Substitutions in a minibinder against ClpS

An arginine on a loop stands apart from the largely helical site considered here, on the ATP-dependent Clp protease adapter protein ClpS from Campylobacterota. The helices beside it mix charged, polar and hydrophobic side chains. All structures and outcomes below are computational predictions, not measurements.

Target sequence: MSNEIEIELNEDLEVEEPKKYNVFLLNDDYSTMDFVIDVLVKVFRKTNSEAETIMLNIHNNGKGLCGVYSFEIASTKVAQVKTMSREKGFPLKAVMEEE

Starting binder, 81 residues: DKKKKKKKKLKEIDEEEMFDLINELDDFEEEYYASGSDDEEVKEKLLKLFEKYSDIVEDNNDELSKAFAKRAERLLKRLRR

A model of the two together, with the target as the first chain:
């Protein structure tokens, strides 16, 4: 079954600079540091050093900025975090908000 | 004379392979919007990426595979103009 392509409606959206979205990881009491770093490296493509800095921001401020992306890329990052979290059994969550 | 591994075709794409495909699509999309280029080379690059995805994922209903396919198809449609 190929459930691809169901291009729906479409109004020719004309060229505008696409809005950008911040993606944050949210603090929680159960996700381990190793898991948070793994997410930052694999989903957000951070170096280990960058991931440690962001992890400290998450812990200290309740959330940490992981990157700024177009809508579709940001949405995919949120889904990737959800997938990893579900697979490993952690409640780590990402949210996106317009820049 | 024959490969043991018949063609099970698809199987379970592992998470790392799917994430790698997403990284390639993200890089392609960012480059496309930054350059504004619509030439044939850009279109061919996206087609090869979509073919690579199709060789790995078949009959996949999970959220990430659907997102990838939808994004790639939308970009292909823009390039076709």
């Amino acid at each position: 079954m190929s459930n691809e392509i169901e291009i729906e409606l479409n109004e020719d959206l004309e060229v505008e600079e696409p809005k950008k979205y911040n993606v944050f990881l949210l603090n929680d009491d159960y996700s381990t540091m190793d898991f948070v770093i793994d997410v930052l490296v694999k989903v957000f493509r951070k170096t280990n050093s960058e991931a440690e800095t962001i992890m400290l921001n998450i812990h200290n401020n309740g959330k940490g900025l992981c990157g700024v992306y177009s809508f579709e890329i940001a949405s995919t990052k949120v889904a990737q975090v959800k997938t990893m979290s579900r697979e490993k059994g952690f409640p780590l969550k990402a949210v996106m908000e317009e820049e | 004379d024959k490969k043991k591994k018949k063609k099970k075709k698809l199987k379970e794409i592992d998470e790392e392979e799917m994430f790698d495909l997403i990284n390639e699509l993200d890089d392609f999309e960012e480059e496309y919007y930054a350059s504004g280029s619509d030439d044939e080379e850009v279109k061919e690059k996206l087609l090869k990426l979509f073919e690579k995805y199709s060789d790995i994922v078949e009959d996949n209903n999970d959220e990430l595979s659907k997102a990838f396919a939808k994004r790639a198809e939308r970009l292909l449609k823009r390039l076709r103009r």

The binder meets the target with its first and third helices. Each candidate is built from, and compared with, the best design so far, called the reference.

1. A67H brings no appreciable predicted change. In the binder's third helix, Ala67 has no steady contact with the target, while histidine reaches the target's Ser75 and Ala79. That added contact alone appears to be worth little, and the starting design remains the reference.

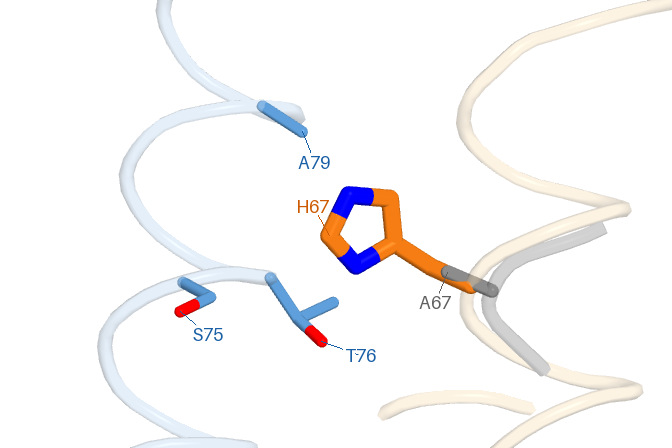
A67H beside the target's Ser75, Thr76 and Ala79, with the old side chain gray, the new one orange and target residues blue. The close-ups each come from a single predicted structure, whose polar contacts are dashed; the description keeps to bonds found in a majority of the models.

2. E15L/D26F gives a large predicted loss. In the first helix, binder Glu15 lies near the like-charged target Glu87, while binder Asp26 rests against the target's Ile73 and forms a salt bridge with its Lys77. The candidate cannot be placed reliably, so any benefit from easing the repulsion is hidden, and neither substitution can be blamed individually.

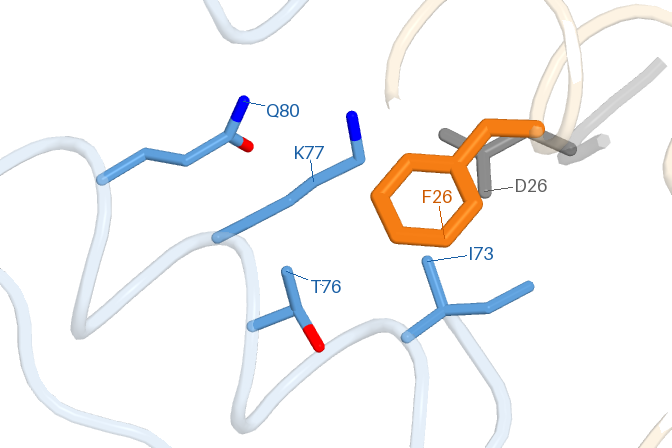
D26F with the target's Ile73, Thr76, Lys77 and Gln80.

3. With S37G/R71M, the predicted loss is large. Binder loop position 37 has no steady target contact before or after. In the third helix, methionine keeps Arg71's contacts with the target's Glu72 and Ile73 but cannot replace its hydrogen bond to target Thr76. The binder shifts and its Asp26 loses the salt bridge. The missing hydrogen bond is a plausible cause, though glycine may contribute.

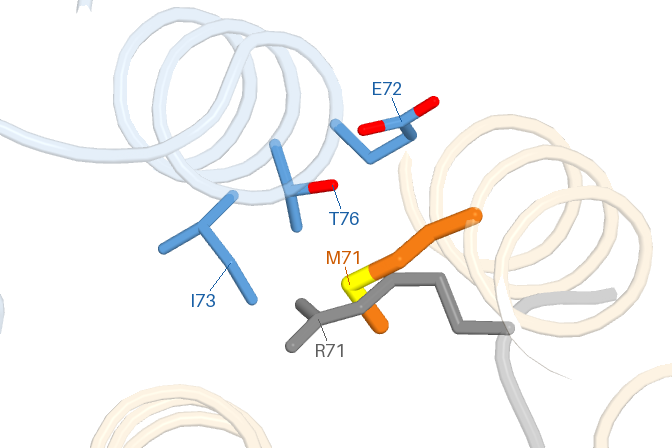
R71M with the target's Glu72, Ile73 and Thr76.

4. A67H/L75S produces a predicted gain. The binder shifts, and its His67 now lies against the target's Ser75, Thr76 and Ala79, hydrogen bonding to both the backbone and side chain of Thr76. Binder Arg78 gains a salt bridge with target Glu72, while binder Glu63 and Leu64 give up some packing. Binder position 75, also in the third helix, has no steady target contact with either side chain. Since A67H alone was neutral, serine may help indirectly by letting the helix settle differently. This candidate becomes the reference.

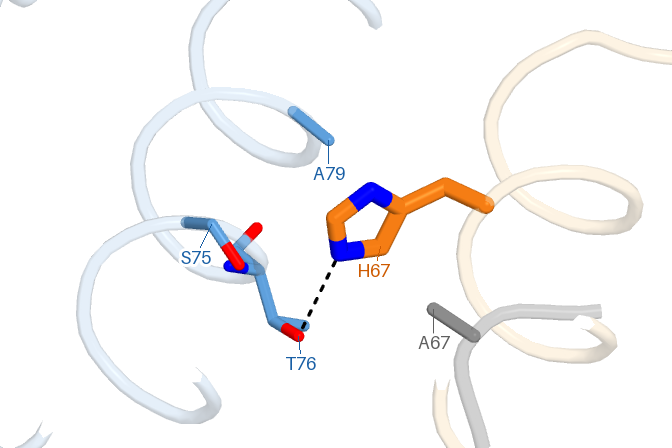
A67H with the target's Ser75, Thr76 and Ala79.

5. D26H/Y53A results in a large predicted loss, with no dependable binding arrangement. Histidine replaces the binder's acid facing target Lys77. Binder Tyr53, in the second helix, has no steady target contact, but trimming it could disturb the binder's own fold. The two effects cannot be separated.

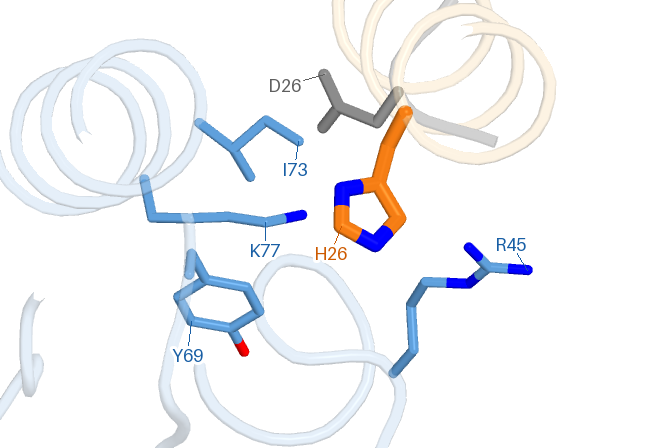
D26H among the target's Arg45, Tyr69, Ile73 and Lys77.

6. R71H alone causes a large predicted loss. Histidine touches the target's Glu72 and Ile73 but lacks arginine's hydrogen bond to target Thr76. The binder moves, making new first-helix contacts while its Asp26 parts from target Lys77. Arginine's long reach and polar tip seem to help hold the binder in register.

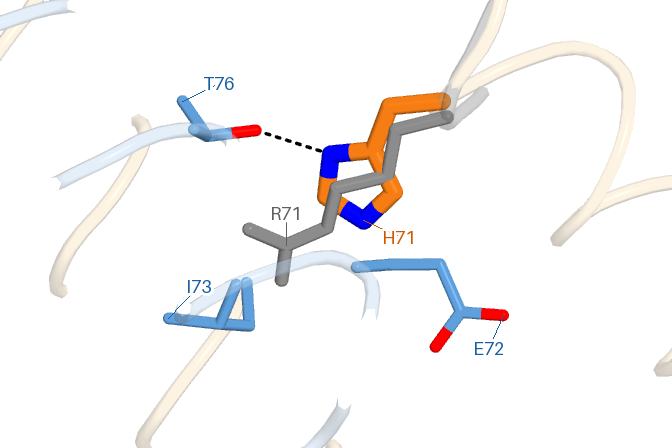
R71H with the target's Glu72, Ile73 and Thr76, the old binder laid onto the new pose.

7. A large predicted loss follows I22N/N23W, both in the first helix. Binder Ile22 sits against the target's Thr76 and Gln80, which asparagine only grazes. Tryptophan keeps Asn23's contact with target Arg45 and adds packing and a backbone hydrogen bond at target Lys42. The loss of isoleucine's nonpolar fit may outweigh these additions, or tryptophan may itself be unsuitable.

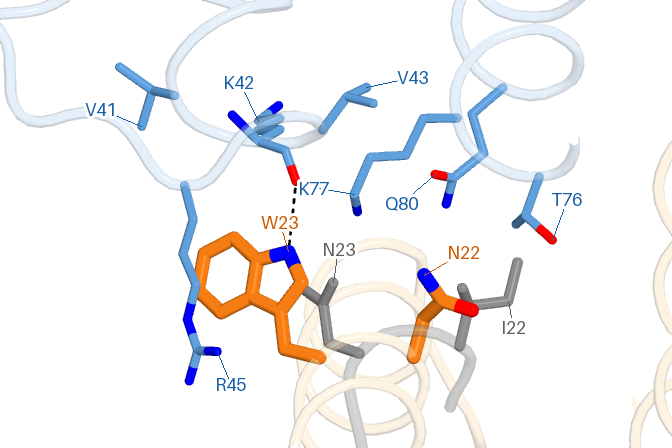
I22N/N23W with target residues including Lys42, Arg45, Thr76 and Gln80.

8. D27Q/H67E leads to a predicted loss. In the first helix, glutamine still touches target Arg45 but lacks the charge for binder Asp27's salt bridge. Binder Glu67 stays against the target's Ser75 and Ala79, without histidine's hydrogen bonds to Thr76. Each helix gives up a polar link, and either could account for the result.

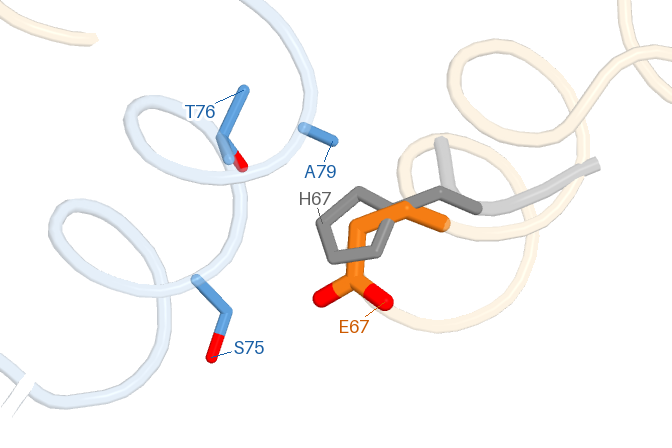
H67E with the target's Ser75, Thr76 and Ala79.

9. For D26L/R71Y, the outcome is a large predicted loss. Leucine cannot pair with target Lys77, and tyrosine puts a rigid ring where a flexible arginine reached target Thr76. No trustworthy placement emerges, so there are no new contacts to interpret.

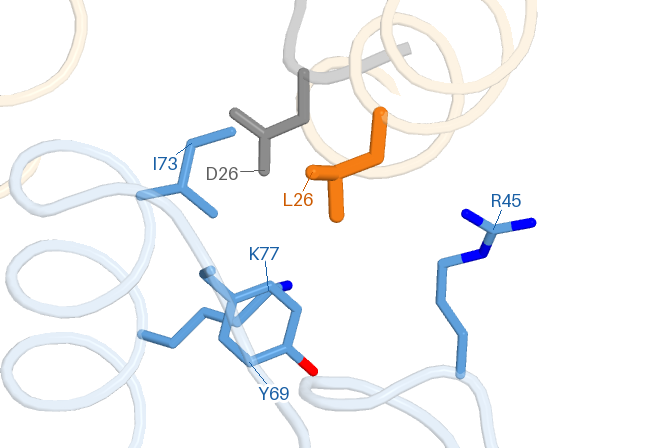
D26L among the target's Arg45, Tyr69, Ile73 and Lys77.

10. R71A shows a predicted loss. Alanine still touches target Glu72 but offers no hydrogen bond to target Thr76. As the binder shifts, its His67 also loses a hydrogen bond to Thr76, and its Asp26 and Arg74 lose their salt bridges. Arginine thus appears to support neighboring interactions. The contacts do not explain why alanine costs less than histidine.

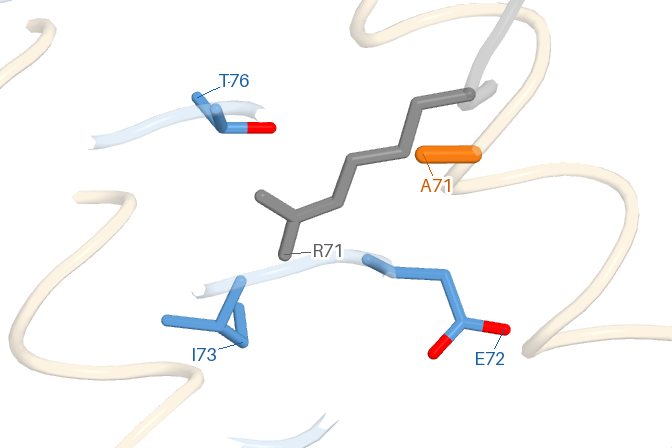
R71A with the target's Glu72, Ile73 and Thr76.

11. N23F/D26L incurs a large predicted loss and leaves the binder's placement uncertain. Two polar side chains on the first helix, facing the target's Arg45 and Lys77, become hydrophobic. That is probably a poor match for this positively charged patch, although neither substitution is isolated.

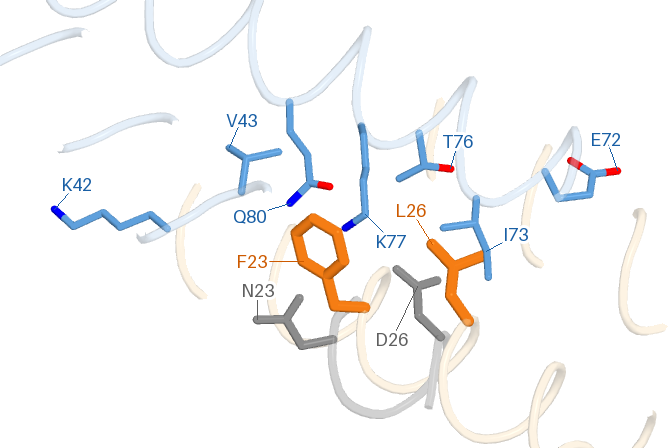
N23F/D26L laid onto the earlier design's pose, with target residues including Lys42, Ile73 and Lys77.

12. G36K/E63Y registers a predicted loss. Binder loop position 36 makes no steady target contact as glycine or lysine. In the third helix, binder Glu63 forms salt bridges with the target's Lys82 and Arg86, whereas tyrosine merely leans on its Ala79 and Lys82. Lost charge pairing is a likely reason, though replacing a flexible loop glycine could also matter.

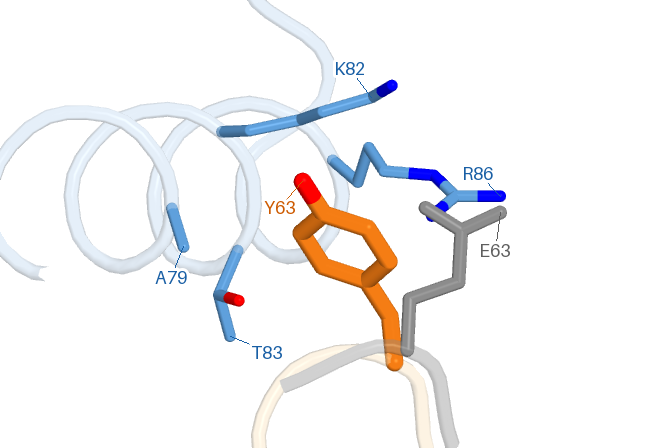
E63Y with the target's Ala79, Lys82, Thr83 and Arg86.

13. D26N leaves predicted binding essentially unchanged, and the reference stays. Asparagine keeps the contact with target Ile73 but gives up the salt bridge to target Lys77. The charge therefore looks dispensable. The earlier losses involving this position may instead reflect side-chain size, shape or polarity, or the accompanying substitutions.

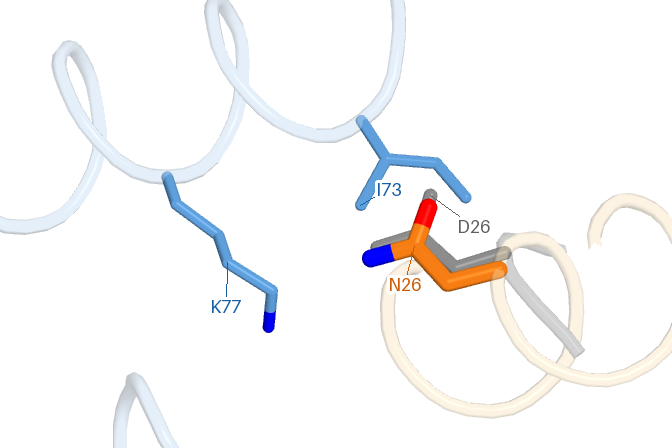
D26N with the target's Ile73 and Lys77.

14. N23L/R71Q comes out as a large predicted loss, without a credible bound arrangement. Leucine puts a nonpolar group beside target Arg45. Glutamine can donate hydrogen bonds, but it is shorter than arginine and uncharged, so it may serve the target's Glu72 and Thr76 poorly. Either substitution could be responsible.

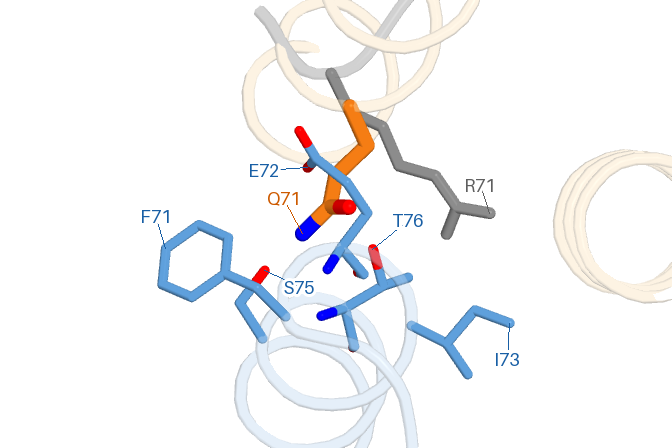
R71Q laid onto the earlier design's pose, with target residues including Glu72, Ile73 and Thr76.

15. S37Y/L64I yields a predicted loss. The binder's new loop residue Tyr37 reaches target Pro18, as does binder Tyr33. In the third helix, isoleucine keeps Leu64's contacts with the target's Ala79 and Gln80 and adds its Thr83. These extra contacts do not explain the loss, though isoleucine is generally less comfortable in a helix than leucine.

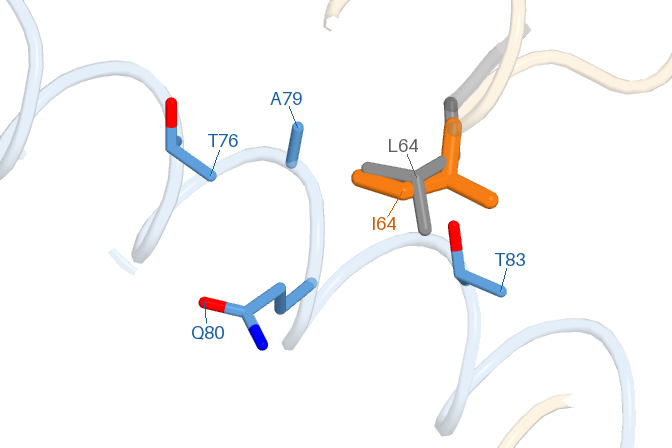
L64I with the target's Thr76, Ala79, Gln80 and Thr83.

16. On its own, I22K brings a large predicted loss, and the binder can no longer be positioned with confidence. Lysine puts a positive charge where isoleucine fitted against the target's Thr76 and Gln80, near its Lys77. Together with the asparagine variant, this suggests that the position needs a compact hydrophobic side chain.

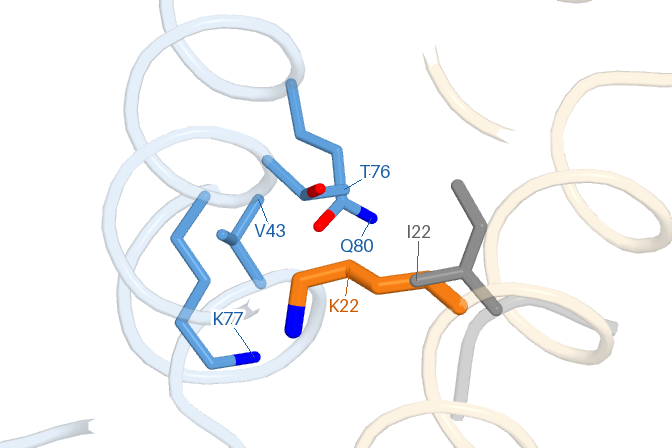
I22K laid onto the earlier design's pose, with the target's Val43, Thr76, Lys77 and Gln80.

17. N23D delivers a predicted gain. Aspartate lies against target Arg45 just as asparagine did, and no new salt bridge appears, so the contacts alone do not explain the result. A negative charge of nearly the same shape probably suits the target's nearby Lys42, Arg45 and Lys77. This candidate becomes the reference.

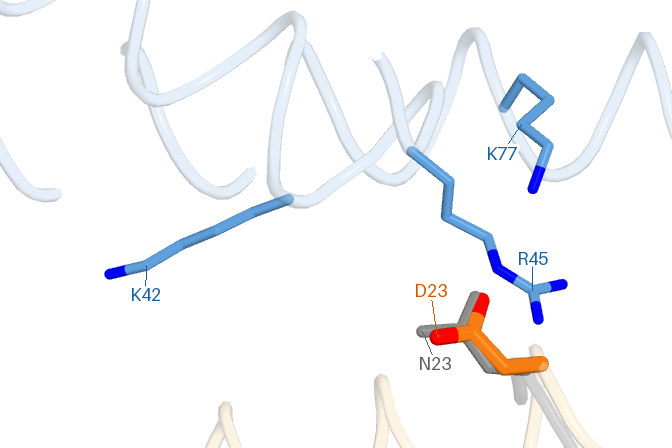
N23D with the target's Lys42, Arg45 and Lys77.

The best design overall carries N23D/A67H/L75S. It shows a predicted gain over the start, and its interface is modelled with confidence.

Final binder: DKKKKKKKKLKEIDEEEMFDLIDELDDFEEEYYASGSDDEEVKEKLLKLFEKYSDIVEDNNDELSKHFAKRAERSLKRLRR

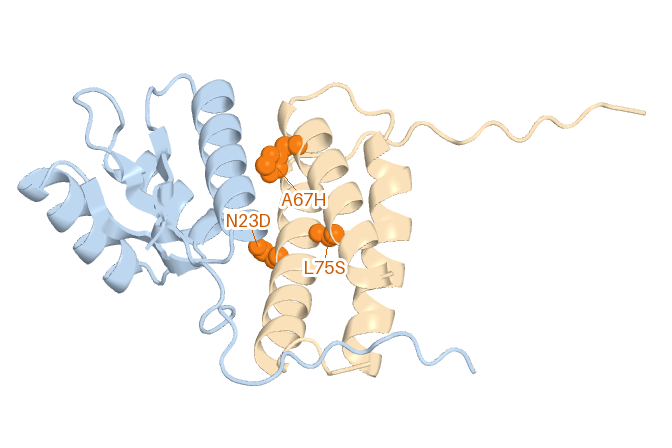
The final complex, with the target pale blue, the binder pale orange and the side chains that differ from the start as orange spheres.

On the binder's first helix, the predictions favor hydrophobic Ile22 against the target's Thr76 and Gln80, with small acidic or polar residues facing the basic patch. Aspartate is preferred at binder position 23, aspartate or asparagine serves at 26, and Asp27 pairs with target Arg45. Binder Phe19 covers the target's Val43, Gln80 and Met84, although it is never varied.

On the third helix, they favor keeping Arg71 and combining His67 with binder Ser75, so that both arginine and histidine hydrogen bond to target Thr76. Binder Leu64 supplies nonpolar contact, while opposite charges line up on either side: binder Glu63 with the target's Lys82 and Arg86, and binder Arg74 and Arg78 with its Glu72.

The predictions argue against replacing binder Arg71 or putting a charge at position 22. Bulky or hydrophobic residues at binder positions 23 and 26 also look unfavorable, though they are only tried alongside other substitutions. Matching shape and charge appears to count for more on this surface than simply touching more of it.